Scientist: The target is a carboxypeptidase regulatory-like domain-containing protein from Rhizobium.

Its sequence: MLAGCGLPLHETVQPQASLTVRSETGTPIQGAQVRLNMRAIPSTAHAVTIVSTDTDGRASFPEVKEWHTRYPLMMHGTVEYRWTWCVSKAGYQDHDERWSVRFSEFKPYAVVTLKEGNSSGCPDTP

The starting minibinder: MTFDEALRIYEARAARLEREGATGVTLTLREFAFDGRDYYEVRLEYRDKNGNLYRYYADEPLAAA

Structure prediction before any mutation:
């Protein structure tokens, strides 16, 4: 009976988060594109939220929750959310956290230093 | 349209809004499945130069790659 019943879960699909972007000299970088990538495992669902940094070099992301019917007593009946950062700005090398980074390494509140160089831009997500 | 094509289009729209003086420009593009089909959902929020808040929401089927 319980294995056949779906349960409504209020899942965090986007954490409350903030990233501060600075140059190597400590100067805030305004207008950097900050992407917060989300992937739901084992689902194929994913999302990208994009915010440009303000004059203090900060980009902020509100918490987002969604109701989903899940089957926690079944194998793969629930999902695990993973998040990564990508930051790009013309004139600077990209900061791109690959999905190979274990999710224990995602930091919702972080400071990123960009080195001067060429930007390839944040990669499109699969 | 593919997810990557939609992302490029809405990124360009968000950038144009910023050039026009919008603040708080936040773009979310999400891929999801419903009823055996893949869709993308777009949310675009911003404030114009006068502080008025605008929210745009849409979803559309994804084209097969």
């Amino acid at each position: 009976m319980l294995a056949g019943c779906g349960l409504p879960l209020h899942e965090t699909v986007q954490p409350q988060a903030s990233l501060t972007v600075r140059s190597e000299t400590g100067t805030p970088i305004q207008g950097a594109q900050v992407r917060l990538n989300m992937r739901a495992i084992p689902s194929t669902a994913h999302a990208v939220t994009i915010v440009s940094t303000d004059t203090d070099g900060r980009a902020s992301f509100p918490e987002v929750k969604e109701w989903h019917t899940r089957y926690p007593l079944m194998m793969h009946g629930t999902v695990e959310y993973r998040w990564t950062w990508c930051v790009s700005k013309a004139g600077y090398q990209d900061h791109d956290e690959r999905w190979s980074v274990r999710f224990s390494e995602f930091k919702p509140y972080a400071v990123v230093t960009l080195k001067e160089g060429n930007s390839s831009g944040c990669p499109d997500t699969p | 349209m593919t997810f990557d094509e939609a992302l490029r289009i809405y990124e360009a729209r968000a950038a144009r809004l910023e050039r026009e003086g919008a603040t708080g420009v936040t773009l979310t593009l999400r891929e999801f499945a419903f009823d055996g089909r893949d869709y993308y959902e777009v949310r675009l929020e911003y404030r114009d130069k006068n502080g008025n808040l605008y929210r745009y929401y849409a979803d559309e089927p994804l084209a097969a790659a």

Colleague: Every structure and binding change here is a computer prediction, not a measurement.

Scientist: Weaker or stronger: the binder with leucine in place of Thr28?

Colleague: Far weaker in the prediction, so the starting design remains our reference. Thr28, on the binder's first strand, lies against target Thr49 and hydrogen-bonds to it. Leucine has no hydroxyl for that bond, which may be why the variant cannot be reliably placed.

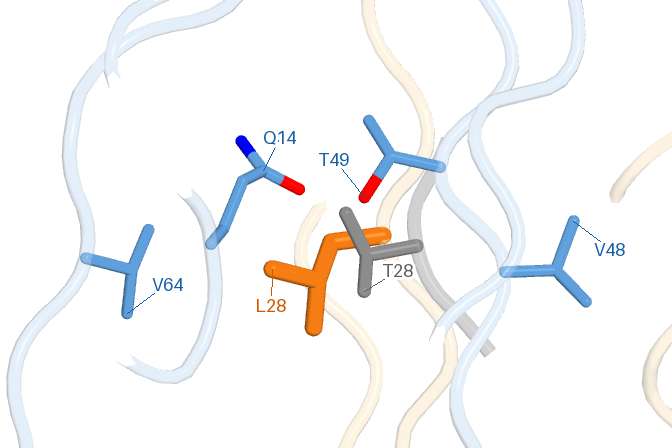
Leucine (orange) in place of binder Thr28 (gray), with target residues including Val48 and Thr49 (blue). In every panel, a dashed line is a polar contact in that particular model; the description keeps to bonds found in a majority of the models.

Scientist: How does phenylalanine in place of Leu27 compare with the reference in affinity?

Colleague: It is predicted to fall far short. Binder Leu27 pairs its backbone with target Ile50 and nestles against it. Phenylalanine leaves the binding position uncertain; perhaps its rigid ring is too bulky where the strands meet.

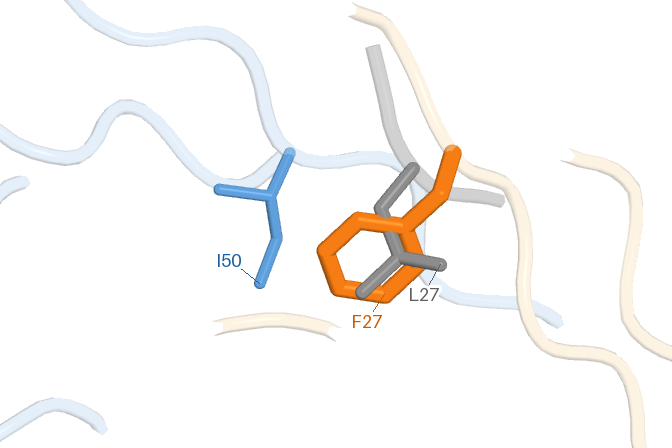
Phenylalanine in place of binder Leu27, with target Ile50.

Scientist: What's the effect of alanine in place of Glu31?

Colleague: Positive, with a large predicted gain, and this becomes the reference. On the binder's first strand, alanine keeps the backbone hydrogen bond and close contact with target His46, losing only glutamate's additional hydrogen bond. That bond may not repay the cost of drawing a charge partly out of water.

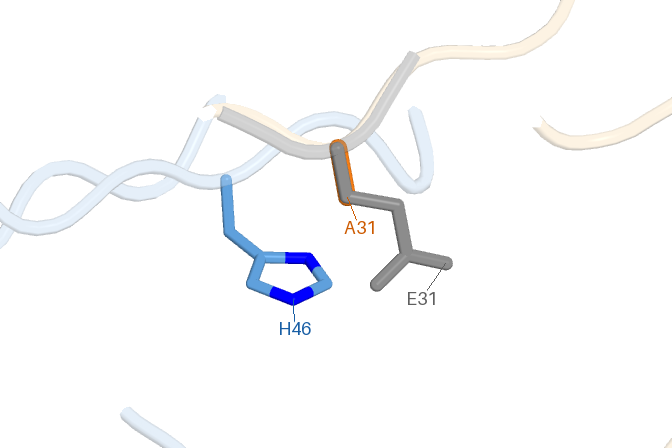
Alanine in place of binder Glu31, with target His46.

Scientist: True or false: lysine in place of Ala31 weakens binding.

Colleague: True, modelled binding weakens, so alanine stays. Both residues touch target His46 and bond to its backbone, so the contacts don't explain it. Since alanine beats both glutamate and lysine, this position seems to prefer something small and uncharged.

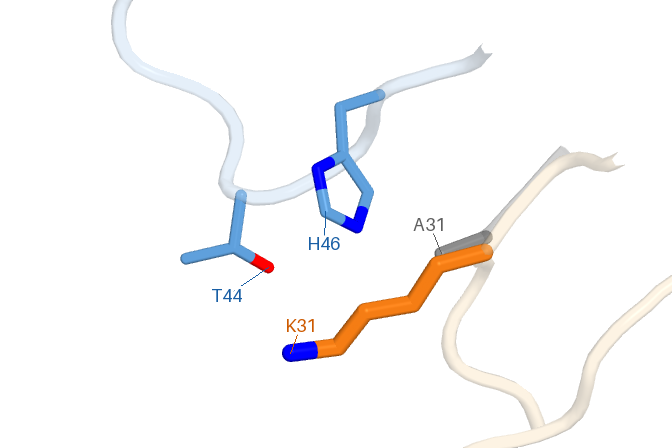
Lysine in place of binder Ala31, with target Thr44 and His46.

Scientist: Would the variant with alanine in place of Val25 bind more weakly or more strongly?

Colleague: More weakly, the prediction suggests. Val25, in a binder loop, only grazes target Ile50 and Val51; alanine grazes those and Ser52. Such faint contacts explain little, though valine might support the loop leading into the pairing strand.

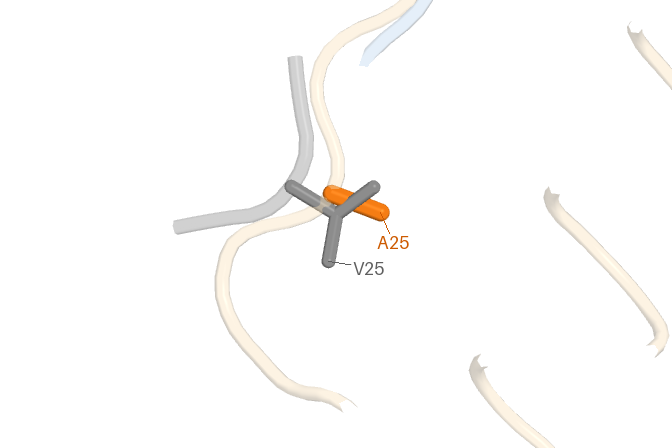
Alanine in place of binder Val25, with no target residue near enough to show.

Scientist: Would I regret ordering tyrosine in place of Thr28?

Colleague: Probably; computed binding gets much worse. Threonine hydrogen-bonds to target Thr49, whereas tyrosine yields no dependable arrangement. Its hydroxyl sits at the end of a large ring. Together with the leucine round, this suggests a need for a short polar side chain.

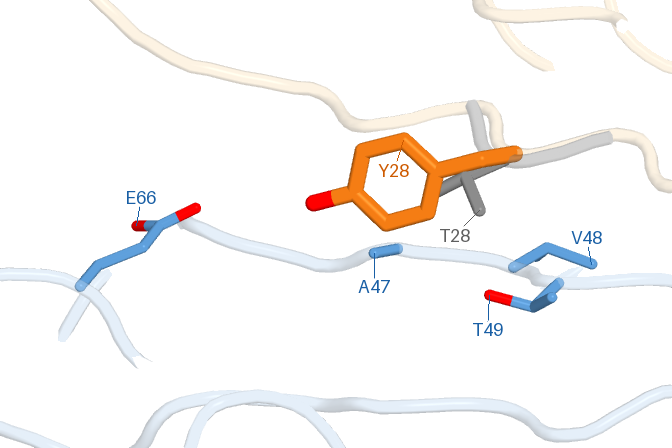
Tyrosine in place of binder Thr28, with target Ala47, Val48, Thr49 and Glu66.

Scientist: Weaker or stronger with methionine in place of Glu18?

Colleague: Weaker, as modelled. Glu18, on the binder's first helix, hydrogen-bonds to target Ser52, while methionine merely rests against it. Binder Glu11 also loses its hydrogen bond to target Gln33. A greasy contact apparently makes a poor substitute for a polar one here.

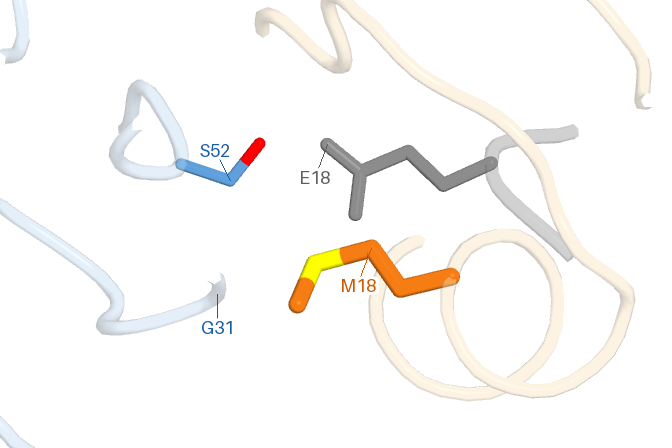
Methionine in place of binder Glu18, with target Gly31 and Ser52.

Scientist: How does methionine in place of Leu29 measure up to the reference?

Colleague: Its predicted affinity falls far short. This binder strand position keeps its backbone hydrogen bond to target Val48, but the binder shifts on the target. The longer, unbranched side chain may fit poorly in the original arrangement.

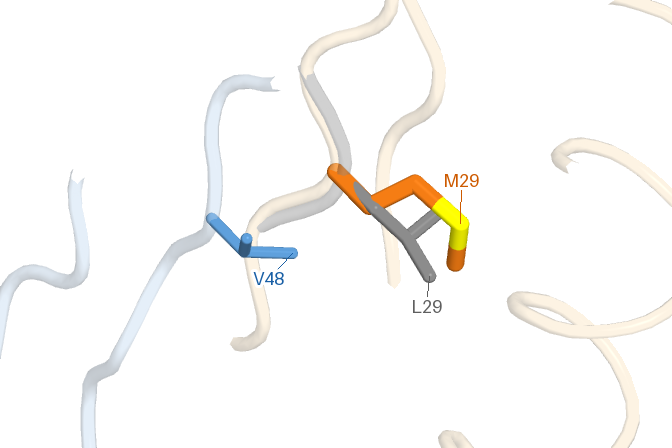
Methionine in place of binder Leu29, with target Val48.

Scientist: What's the effect of alanine in place of Asp38?

Colleague: Strongly negative in the prediction. Asp38, on the binder's second strand, just brushes target Thr44, yet with alanine the complex becomes uncertain. That slight contact doesn't account for so large a loss.

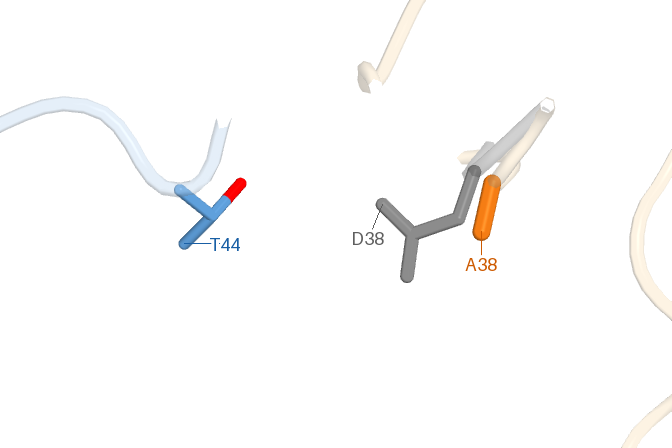
Alanine in place of binder Asp38, overlaid on the earlier design's pose, with target Thr44.

Scientist: True or false: leucine in place of Phe3 makes a weaker binder.

Colleague: True, it is expected to be much weaker. Phe3, on the binder's first helix, sits against target His46 and Val48. With leucine, no trustworthy placement emerges. Hydrophobicity alone seems insufficient; the broad aromatic face probably matters.

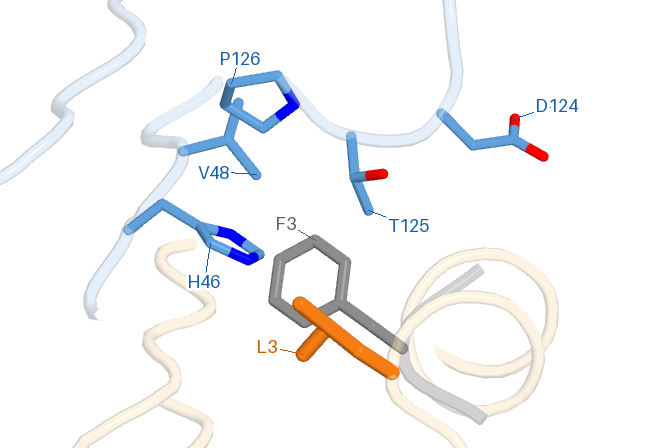
Leucine in place of binder Phe3, with target residues including His46, Val48 and Pro126.

Scientist: Take asparagine in place of Asp4 together with lysine in place of Glu11. Would that bind more weakly or more strongly?

Colleague: Much more weakly, by the prediction. On the binder's helix, Asp4 hydrogen-bonds to target Thr125 while touching the similarly charged Asp124. Binder Glu11 forms a salt bridge with target Arg35, hydrogen-bonds to Gln33 and touches Ile50. Neither replacement holds a lasting contact, and the binder sits differently. Repulsion between lysine and target Arg35 is plausible, but this round cannot separate the mutations.

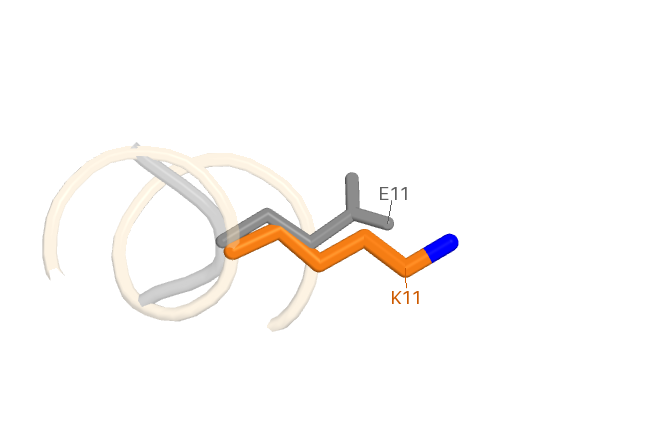
Lysine in place of binder Glu11, with the old binder overlaid on the new pose and no target residue near enough to show.

Scientist: Is lysine in place of Leu7 something I'd regret ordering?

Colleague: Probably; predicted binding drops sharply. Leu7, on the binder's helix, leans against target Asp124. Lysine could in principle pair with that acid, but the variant finds no convincing placement. The site may be too enclosed for a charge.

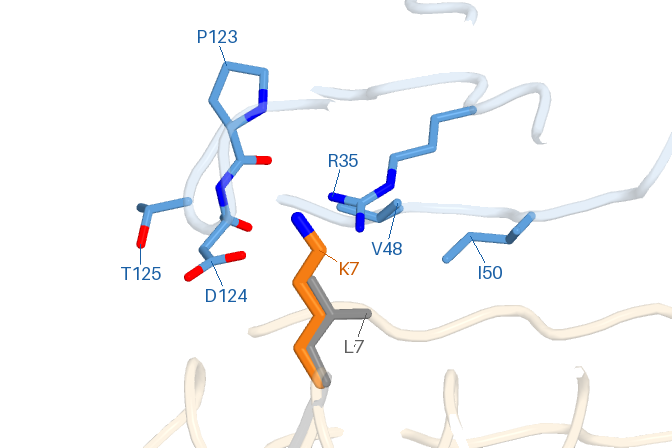
Lysine in place of binder Leu7, overlaid on the earlier design's pose, with target residues including Arg35, Val48, Ile50 and Asp124.

Scientist: Weaker or stronger: leucine in place of Asp38?

Colleague: Far weaker, as computed. Aspartate's glancing contact with target Thr44 gives way to nothing consistent. With alanine and leucine both costly, aspartate may support the binder's own shape or charge balance, though the contacts cannot establish that.

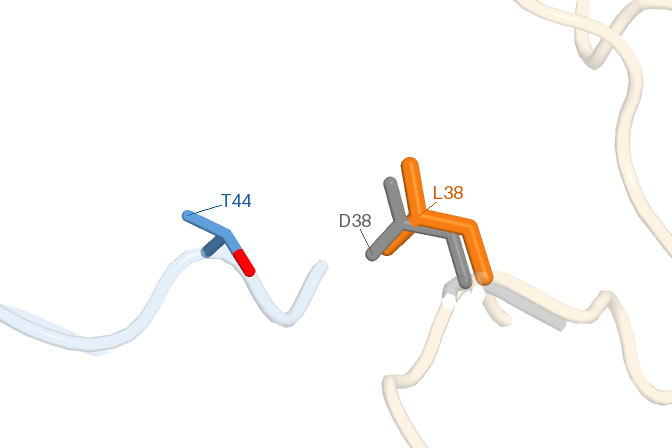
Leucine in place of binder Asp38, with target Thr44.

Scientist: How does isoleucine in place of Thr26 compare with the reference?

Colleague: It far outperforms it in predicted affinity, and joins Ala31 in the new reference. On the binder's first strand, threonine touches only target Val51, while isoleucine also reaches Thr49 and Pro62. It keeps the branching that suits a strand and probably covers this largely nonpolar patch more fully.

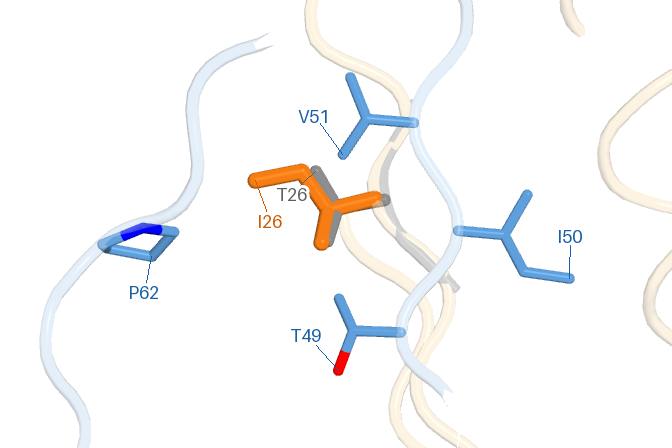
Isoleucine in place of binder Thr26, with target Thr49, Ile50, Val51 and Pro62.

Scientist: What does leucine in place of Glu11 do to binding?

Colleague: Neutral, as predicted, so glutamate stays. Leucine keeps the contact with target Ile50 but gives up the bonds to Gln33 and Arg35. Elsewhere, binder Phe3 gains target Pro126 and binder Leu7 gains target Val48, while binder Leu27 loses its packing against target Ile50. These changes may roughly cancel.

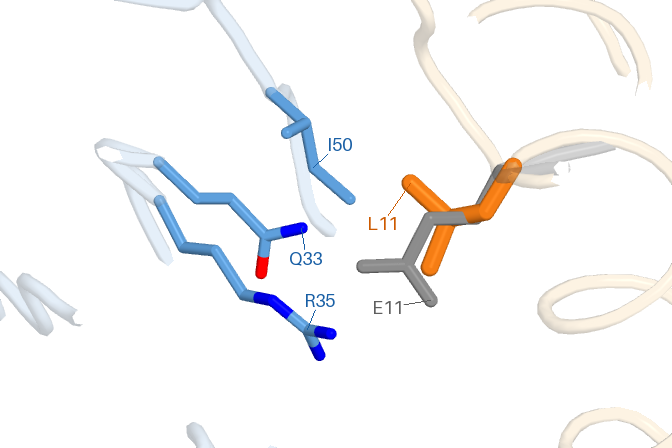
Leucine in place of binder Glu11, with target Gln33, Arg35 and Ile50.

Scientist: True or false: serine in place of Asp4, together with valine in place of Leu29, weakens binding.

Colleague: False, modelled binding strengthens, and both enter the reference. Serine still touches target Asp124 without the charge repulsion, though the hydrogen bond to target Thr125 goes. Valine, a good strand former, keeps the backbone bond to target Val48. Either mutation could be responsible. Binder Phe3 and Leu7 also reach target Pro126 and Val48, respectively, but they do so in the previous round too, without a net gain.

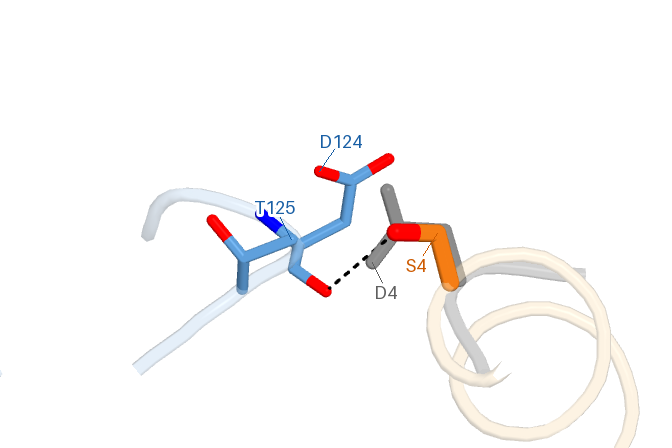
Serine in place of binder Asp4, with target Asp124 and Thr125.

Scientist: Would glycine in place of Arg8 make binding weaker or stronger?

Colleague: Probably neither; the predictions are roughly equal, and arginine stays. Arg8, on the binder's helix, forms a salt bridge with target Asp124, while glycine makes no persistent contact. The bridge may contribute little, as is common when water competes for both charges.

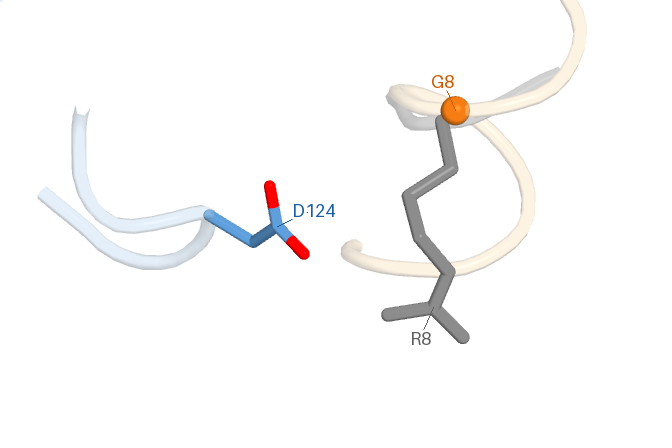
Glycine in place of binder Arg8, with target Asp124.

Scientist: Would I regret ordering asparagine in place of Leu7?

Colleague: Probably; expected binding is far worse. Leucine fits against target Val48 and Asp124. Asparagine trades that for a hydrogen bond to the backbone of Asp124, and binder Glu11 ends up near that same target acid. As with lysine, losing a nonpolar side chain here seems costly.

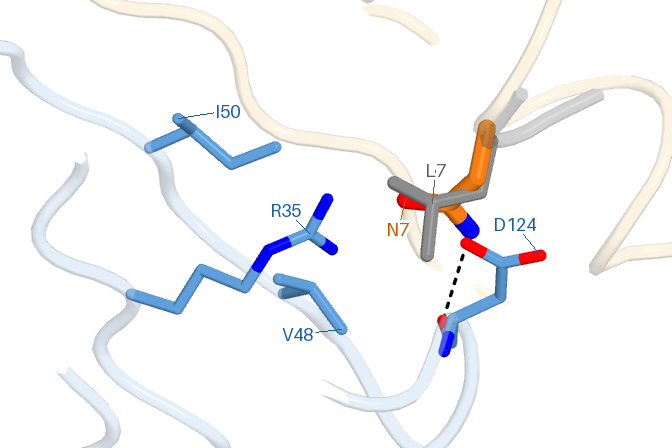
Asparagine in place of binder Leu7, with target Arg35, Val48, Ile50 and Asp124.

Scientist: Which design comes out best overall?

Colleague: The one with serine in place of Asp4, isoleucine in place of Thr26, valine in place of Leu29 and alanine in place of Glu31. Its interface is confidently modelled, and its predicted binding is far better than the starting design's.

Its sequence: MTFSEALRIYEARAARLEREGATGVILTVRAFAFDGRDYYEVRLEYRDKNGNLYRYYADEPLAAA

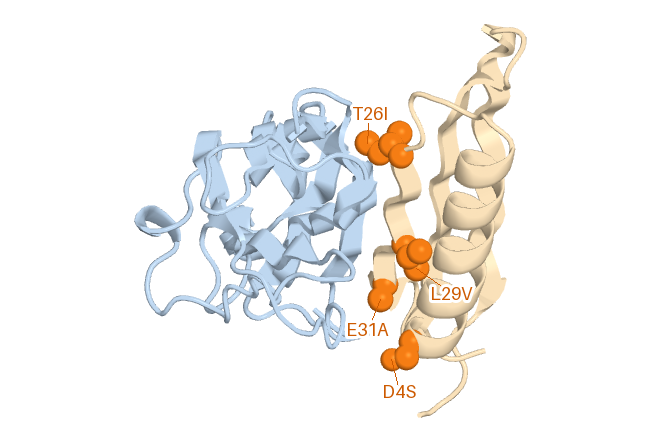
The whole final complex, with the target pale blue, the binder pale orange and side chains that differ from the start as orange spheres.

Scientist: What does this target want from a binder?

Colleague: The predictions favor a strand that pairs backbones with the target: binder positions 27, 29 and 31 with target Ile50, Val48 and His46. Along it, they prefer isoleucine at 26 for the patch around target Val51 and Pro62, leucine at 27, threonine at 28 for target Thr49, a branched nonpolar residue at 29 and a small uncharged one at 31.

On the binder's helix, they favor an aromatic ring at 3, nonpolar leucine at 7 and a hydrogen-bonding partner for target Ser52 at 18. Serine at 4 and valine at 29 are supported only as a pair. The salt bridges from binder positions 8 and 11 each appear dispensable, although a positive charge at 11 remains suspect.

They argue against bulkier side chains at binder positions 27 and 28, methionine at 29, polar residues at 7 and long charged ones at 31. They also favor keeping binder Val25 and Asp38, however little those touch the target.